The site considered here, on a bacterial peptidase M48 domain-containing protein, poses a problem of mixed chemistry. Aromatic and aliphatic side chains lie beside glutamates on its helices, while neighboring loops carry both acidic and basic groups. A binder must cover the nonpolar surface without burying charges unpaired. The binder is a nanobody, and both chains are numbered sequentially rather than by an antibody scheme. All structures are modeled, so every effect on binding is a prediction, not a measurement.

Target sequence: MNAVCRRVLALGLASVFSGGAAAVQLAYEPTALDWTSGEVGRIGAETLQQTVAHAARHDRLGCVQHCDRLQRIFDRLVVEARQQTRRAALLPWSLTVLHQDDSGAFALPDGQVVVSETLIDDRGLSDEALAFVLAHEMAHSLLEHERQLLTAGRLLLPRLVERSVPDMYVEFEFNFGLLKTLEPVLHQGEYEADELGLLLAALAGYAPARQLEFMQNEVAEDDGRRPLAATHPAATQRLLRLQERLPLAWRLYEAARRDTAGRRP

Starting nanobody: QVQLVESGGGLVQAGGSLRLSCAASGYFFSRFGLGWYRQAPGKERELVAGISGVGGITYYADSVKGRFTISRDNAKNTVYLQMNSLKPEDTAVYYCAAVDWQSGDPDYWGQGTQVTVSS

Predicted starting complex, target first:
Amino acid sequence: MNAVCRRVLALGLASVFSGGAAAVQLAYEPTALDWTSGEVGRIGAETLQQTVAHAARHDRLGCVQHCDRLQRIFDRLVVEARQQTRRAALLPWSLTVLHQDDSGAFALPDGQVVVSETLIDDRGLSDEALAFVLAHEMAHSLLEHERQLLTAGRLLLPRLVERSVPDMYVEFEFNFGLLKTLEPVLHQGEYEADELGLLLAALAGYAPARQLEFMQNEVAEDDGRRPLAATHPAATQRLLRLQERLPLAWRLYEAARRDTAGRRP
Amino acid sequence: QVQLVESGGGLVQAGGSLRLSCAASGYFFSRFGLGWYRQAPGKERELVAGISGVGGITYYADSVKGRFTISRDNAKNTVYLQMNSLKPEDTAVYYCAAVDWQSGDPDYWGQGTQVTVSS
């Protein structure tokens, strides 16, 4: 992990993980994961292939309106993501765009991000809010949240039968008791992705206060309903934690701007 | 907009068979897991069988293992439940559901189809 990556993680994650500065870095590098990154990544790549094929069959694959803007934002975010860890520098970061699709945005374990233009249009997303959304999804890949969740889920299940990665996805999809028990892990992952996403997008040159527009809109649209297994924390809680991180995000944003100005093209 | 429509329920004698179908409409089939749930009068809804959107792996409640088989036809956006060796305790309304555990969106449910197994 390079020095820039360690400083960003230590500054950004120290206040997320609650502990000494050394504990923040140790908490980021999980050491007891059951599956390799490659094993989880292969299943994610297969999922992407199925997603793309299905979208193409239904004429929903590709961008229509936001092509240059999406690629520009994603490319800037990839530069910053690759500096975070050695693994991140080698990941096959990619962006798949869908249209007329209600999937929103999500990431697969190896940095394959999927986003629907419907999300952008329905929310009227600024470049900064869109950068936050994409960076949030990329943070899940950076922090290996899916691999962490798979490991936590396996530890909670009876160990009489060996389970593959696909077996664990079946449990997540259909074992609502397991998901309910995993809510703290899921919520912590969302808070971590929010914070790292904010910091990455700030480093990529997206103003932190404008980034928060996404979550401010989520709070305004919240109708109070909750699913049986809530995989995401309440938008009000996410916004409060993001607001607490604004001072750090501004420092990184200003530092990145000074570095860019010093390197004059 | 996601819609699920069940069919194939009915009255059958113990030891008999039925095949339930769930036709899914909308753009979500490849991403979501699809499951069959049932609810008997006065009881809570329970999972019977599921088939994952990831890798096509199946899940069965212990009470139906070996008797029920779930399958999906992605070309038709349809999931099936083959129910063999039916017992009176299988009597329930059977619901199809689509599950996206990653998005946090509400589950999508069909209207249900009645299965009645007479002794």

Each design modifies the template, the best sequence so far. Residues belong to the nanobody unless assigned to the target.

The first design combines L34→I, I51→D, Y59→H and S103→R. L34 and I51 graze target F174, Y59 rests on target V170, and S103 lies at the edge of target T231 and H232. Predicted affinity is far lower, and no reliable pose emerges. An aspartate at the normally inward-facing position 51 may destabilize CDR2, though its effect cannot be separated from the others.

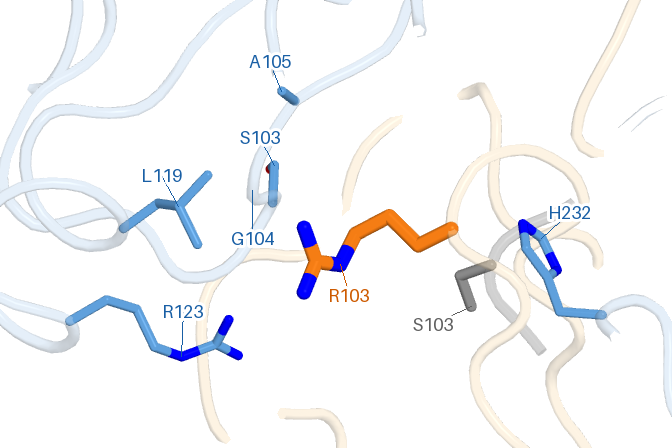
S103→R near target S103, R123 and H232, with the old side chain in gray, the new one in orange and target residues in blue. Dashes in these pictures mark polar contacts in a single prediction; the text follows the consensus of the predictions, so the two can differ.

The second design pairs F29→H in CDR1 with W101→Y in CDR3. F29 only brushes target H54, whereas W101 packs against target L149, Y169, F172, E173 and L179. The pair is expected to help, and this design becomes the template. H29 contacts target D102 and S103, with a backbone hydrogen bond to the former. Y101 retains target L149, F172 and E173, while Q102 loses its hydrogen bond to target E146. The new CDR1 contacts may outweigh these losses, but neither substitution is tested alone.

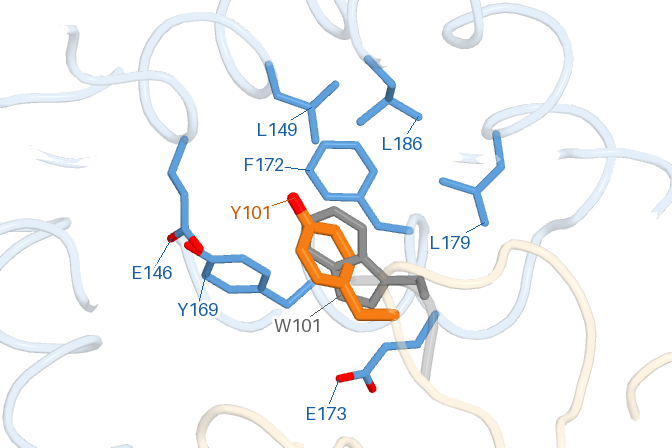
W101→Y among target L149, Y169, F172, E173 and L179.

G35→V and S52→K alter a glycine bordering target F174 and a serine hydrogen-bonded to target E173. Computed binding goes down sharply, leaving no dependable model of the complex. Lysine could in principle pair with the glutamate, but may be too long for the serine's place, and valine may crowd the phenylalanine.

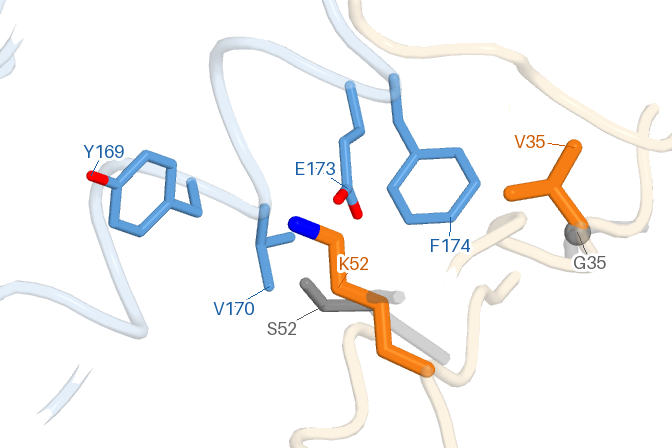
S52→K and G35→V, superposed on the template's pose, beside target E173 and F174.

The fourth design carries S30→R, G104→R, D105→Y and Y108→R. S30 and D105 pack against target H54 and P227, respectively, while G104 skims target A229 and T231 and Y108 skims target D102. It is predicted to bind worse. R108 forms a salt bridge with target D102 and Y59 gains target F174, but R30 and Y105 find no stable partner and R104 merely grazes target L179. H29 also loses its hold on target D102, so the salt bridge may only replace an existing interaction.

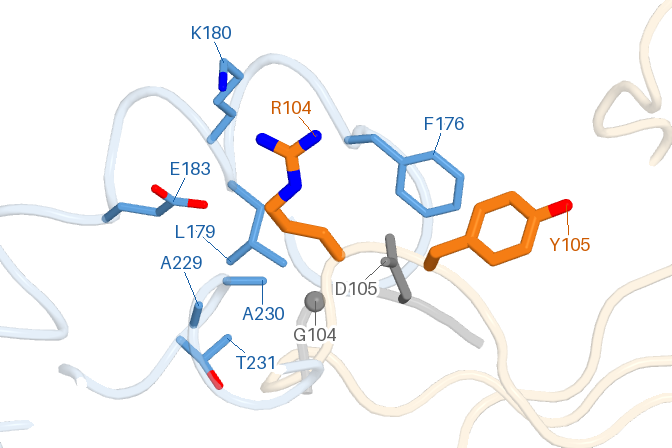
G104→R and D105→Y near target F176, L179, A229 and T231.

G33→Q replaces a glycine in slight contact with target E173 and F174, and S52→D replaces the serine bonded to that glutamate. The design underperforms badly in silico and has no credible pose. Aspartate would put a negative charge against the target carboxylate, a plausible source of repulsion.

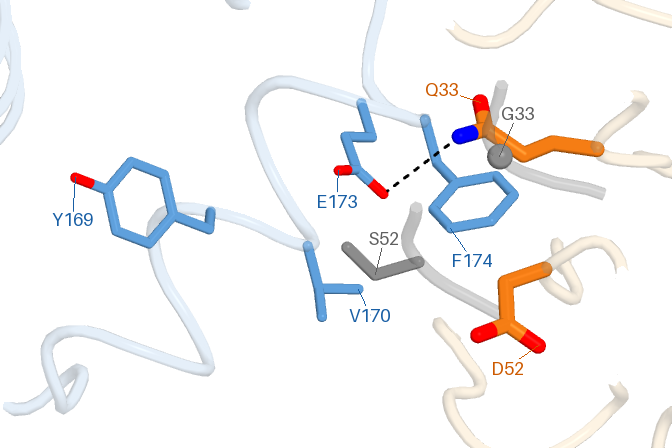
G33→Q and S52→D beside target Y169, E173 and F174.

G50→P and S103→G affect residues that lightly touch target F174 and T231, respectively. Together they are expected to hurt greatly, and the binding mode becomes uncertain. Such slight contacts explain little, although proline may distort the strand leading into CDR2.

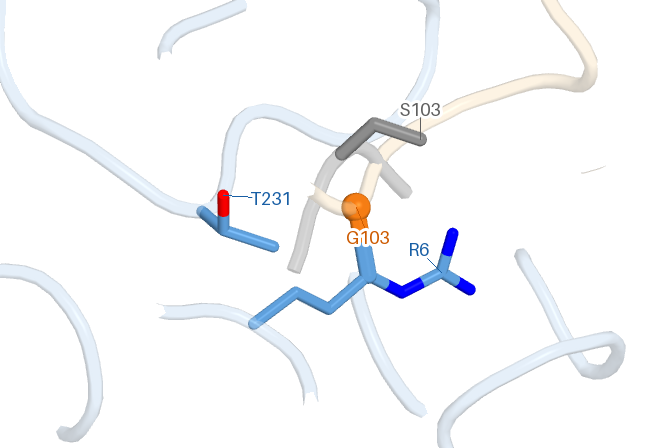
S103→G with target R6 and T231.

The seventh design introduces S30→H, S52→Q, D105→I and P106→K. S30 contacts target H54, S52 bonds to target E173, D105 lies against target P227, and P106 has no steady partner. It is predicted to bind much worse, without a well-defined pose. Glutamine can donate a hydrogen bond, but perhaps not in the geometry that serine provides.

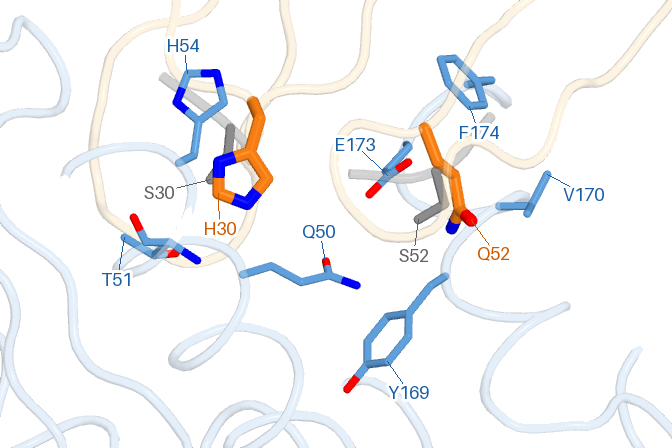
S52→Q and S30→H with target H54, E173 and their neighbors.

S30→A, L34→V, G50→Y and Y59→D come together in the eighth. In the template, S30 meets target H54, L34 and G50 border target F174, and Y59 covers target V170. Predicted affinity is much lower, and no placement is trustworthy. Tyrosine may overfill the space at position 50, while aspartate would be a poor partner for the target valine.

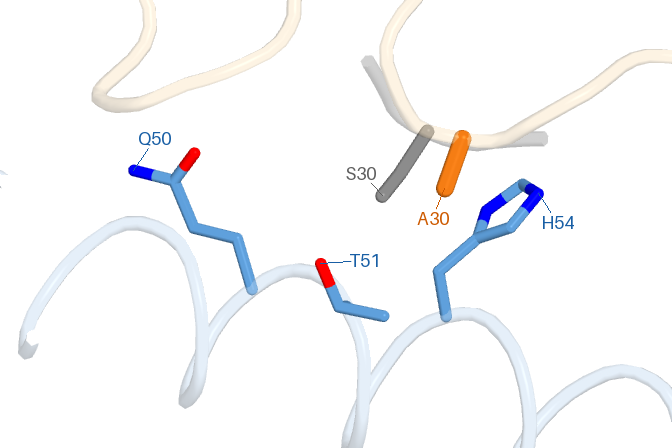
S30→A, superposed on the template's pose, near target Q50, T51 and H54.

The ninth design comprises Y27→A, S30→K, S52→G and Y101→L. Y27 packs against target H54, H58, R60 and D101 and hydrogen-bonds to the last. S30 adjoins target H54, S52 bonds to target E173, and Y101 sits against target L149, F172 and E173. Computed binding goes down steeply, and the pose is unresolved. Stripping aromatic rings and the serine hydroxyl probably weakens several anchors at once.

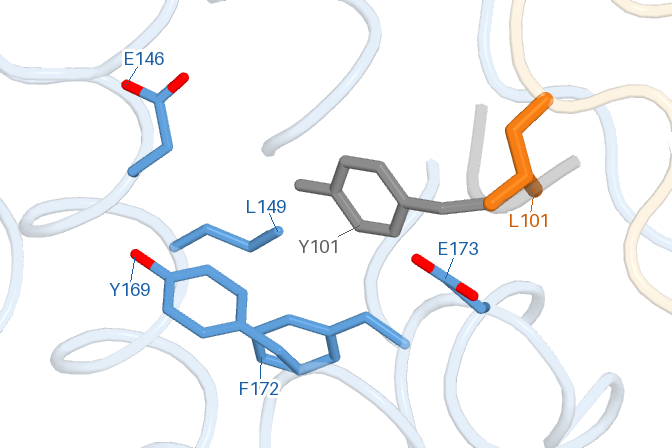
Y101→L among target L149, F172 and E173.

Y27→Q and Y101→N revisit the same tyrosines, accompanied by R31→L and D105→W, where the original residues rest on target F106 and P227, respectively. This combination also underperforms by a wide margin in silico, with no reliable structure. Amides preserve polarity but lack the broad face of a ring, which may be what these sites require.

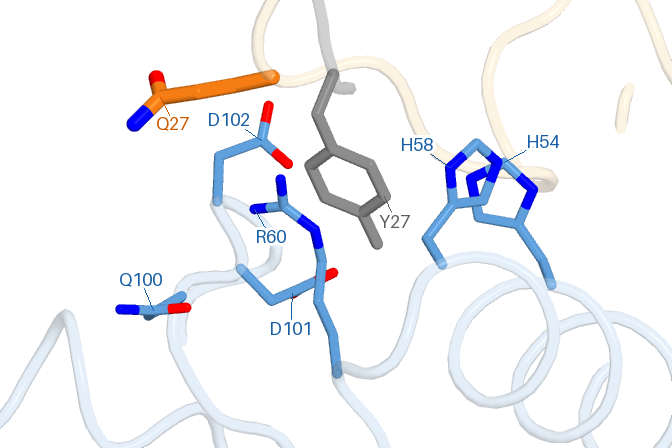
Y27→Q, superposed on the template's pose, near target H54, H58, R60 and D101.

H29→F restores the starting residue where histidine engages target D102 and S103, and G104→L adds bulk beside target A229 and T231. The result is predicted to bind far worse and cannot be placed with confidence. Either the loss of the H29 contacts or an awkward fit of the branched leucine could be responsible.

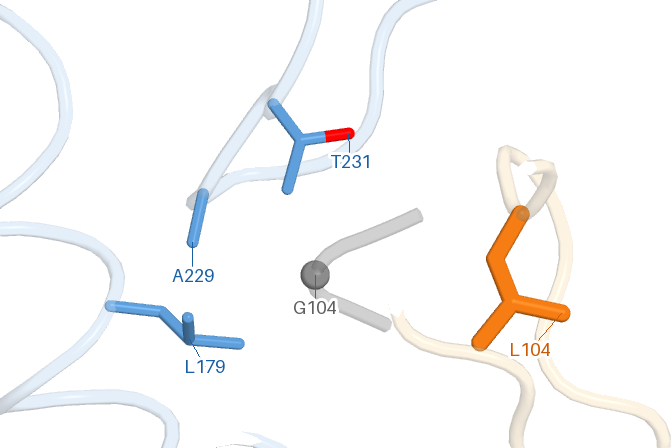
G104→L, superposed on the template's pose, near target L179, A229 and T231.

The twelfth design joins G35→E, at the margin of target F174, with I57→G, which removes a side chain packed against target P166 and V170. These substitutions are expected to hurt severely, and no convincing pose remains. Burying a carboxylate beside the phenylalanine could be costly, as could giving up the isoleucine's packing.

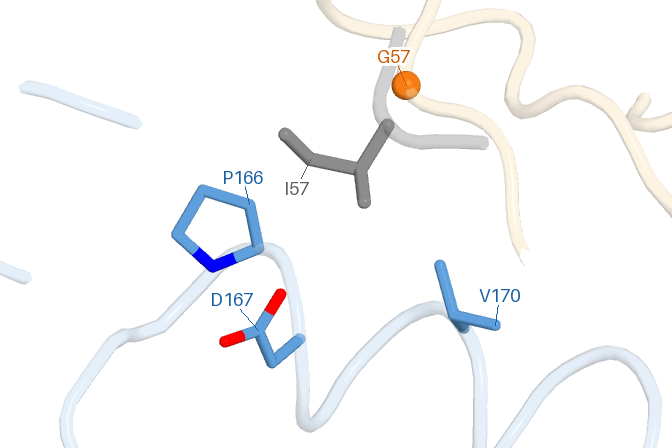
I57→G, superposed on the template's pose, near target P166, D167 and V170.

G56→T and S103→F enlarge residues that only skim target Q50 and T231, respectively. Computed binding goes down. T56 remains marginal and F103 merely brushes target P227, A229 and T231, though V54 gains target Q50. Hydrogen bonds to target E173 from S52 and the G53 backbone disappear, as does that from the H29 backbone to target D102. The added bulk thus seems to disturb polar contacts for little return.

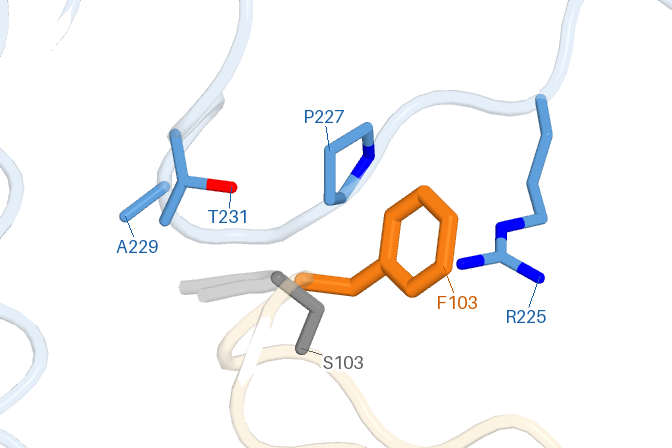
S103→F beside target R225, P227, A229 and T231.

The fourteenth design contains Y27→H, H29→E, G104→Y and D105→Q. Y27 spans target H54, H58, R60 and D101, H29 engages target D102 and S103, G104 borders target A229 and T231, and D105 contacts target P227. Predicted affinity is far lower, with the pose undetermined. A glutamate facing the acidic target loop is one plausible cause.

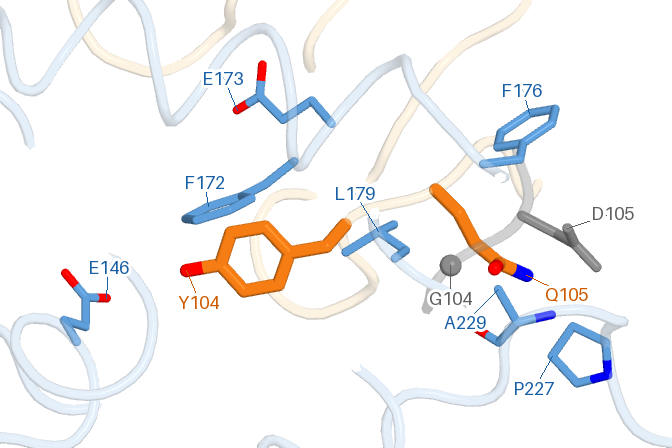
G104→Y and D105→Q, superposed on the template's pose, near target F176, L179, P227 and A229.

The fifteenth brings together S30→V, G50→N, I57→G and G104→M. S30 packs against target H54 and I57 against target P166 and V170, while G50 grazes target F174 and G104 target A229 and T231. The design strongly outperforms the template in silico and replaces it. V30 spreads across target Q50, T51 and H54, N50 packs against target F174, and M104 reaches target H232, while G57 scarcely meets target V170. Y27 trades target H54, H58 and its hydrogen bond to target D101 for packing on target Q100 and D102, and the Q1 backbone bonds to that D102.

Filling loosely occupied space may explain the gain, though no substitution can be credited individually. The presence of G57 here also suggests that G35→E was the greater liability in the twelfth design.

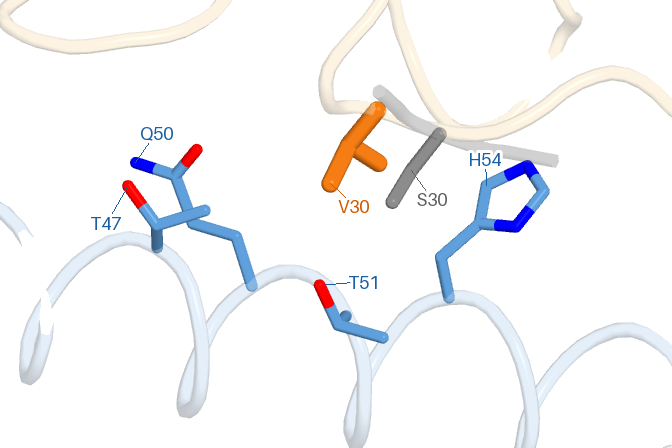
S30→V against target T47, Q50, T51 and H54.

On this template, G56→N changes a residue with no steady contact, and Q102→K changes one that is again hydrogen-bonded to target E146. The pair is predicted to bind much worse. K102 forms a salt bridge with that glutamate, and N56 just reaches target Q50. These contacts do not explain the decline, which might reflect the cost of desolvating lysine or of losing glycine's flexibility in the CDR2 turn.

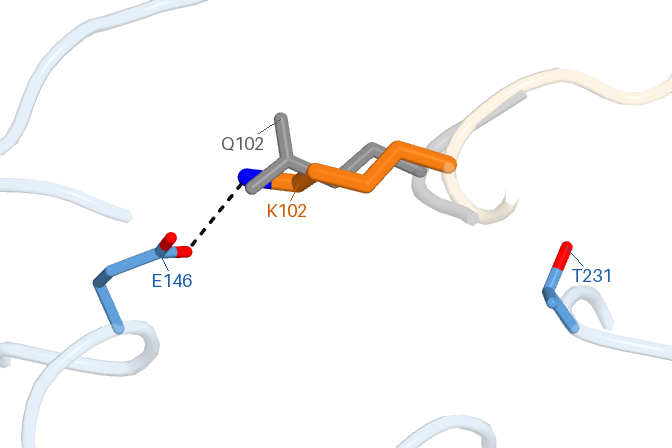
Q102→K with target E146 and T231.

The seventeenth design applies Y27→S, V30→G, N50→T and I51→F. Y27 covers target R60, Q100, D101 and D102, V30 covers target Q50, T51 and H54, N50 meets target F174, and I51 grazes target E173. Computed binding goes down markedly. The pose shifts, with S27 keeping only target D102 and G30 hardly reaching target H54, to which the N74 backbone no longer bonds. T50 still packs against target F174, but F51 has no stable contact. Reduced CDR1 packing is a likely contributor.

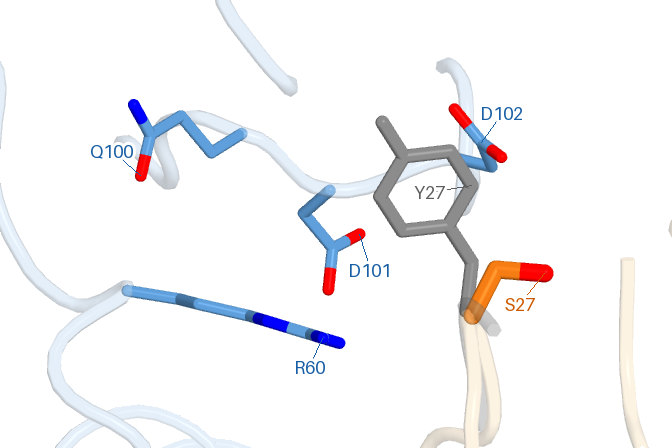
Y27→S near target R60, Q100, D101 and D102.

The best design overall is the fifteenth, which carries F29→H, S30→V, G50→N, I57→G, W101→Y and G104→M. Its predicted affinity is far higher than that of the starting nanobody, and its interface is modeled with confidence.

Final nanobody: QVQLVESGGGLVQAGGSLRLSCAASGYFHVRFGLGWYRQAPGKERELVANISGVGGGTYYADSVKGRFTISRDNAKNTVYLQMNSLKPEDTAVYYCAAVDYQSMDPDYWGQGTQVTVSS

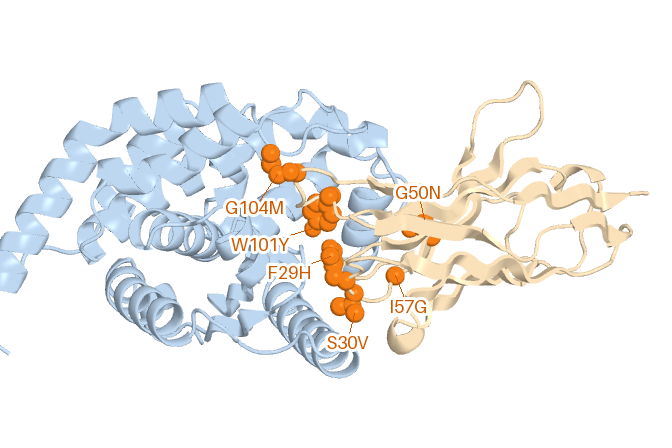
The final complex, with the target in pale blue, the nanobody in pale orange and side chains that differ from the start as orange spheres.

The predictions favor a binder that surrounds target F174 with Y37, L47, V99 and a modest side chain such as N50, and offers target E173 a small hydrogen-bond donor at position 52. They favor an aromatic ring at 101 against target L149, F172 and L179, and a neutral glutamine at 102 for target E146. In CDR1, tyrosine at 27 covers the loop around target D101, histidine is retained at 29, and a compact nonpolar residue at 30 fits the helix bearing target H54. A flexible methionine at 104 reaches target H232, while D105 pairs with target R225.

The predictions disfavor designs that replace S52, enlarge G33, G35 or G56, strip the rings from 27 or 101, or add charge merely because an opposite charge lies nearby. Because every design changes several residues at once, these preferences are better supported as combinations than as rules for single positions.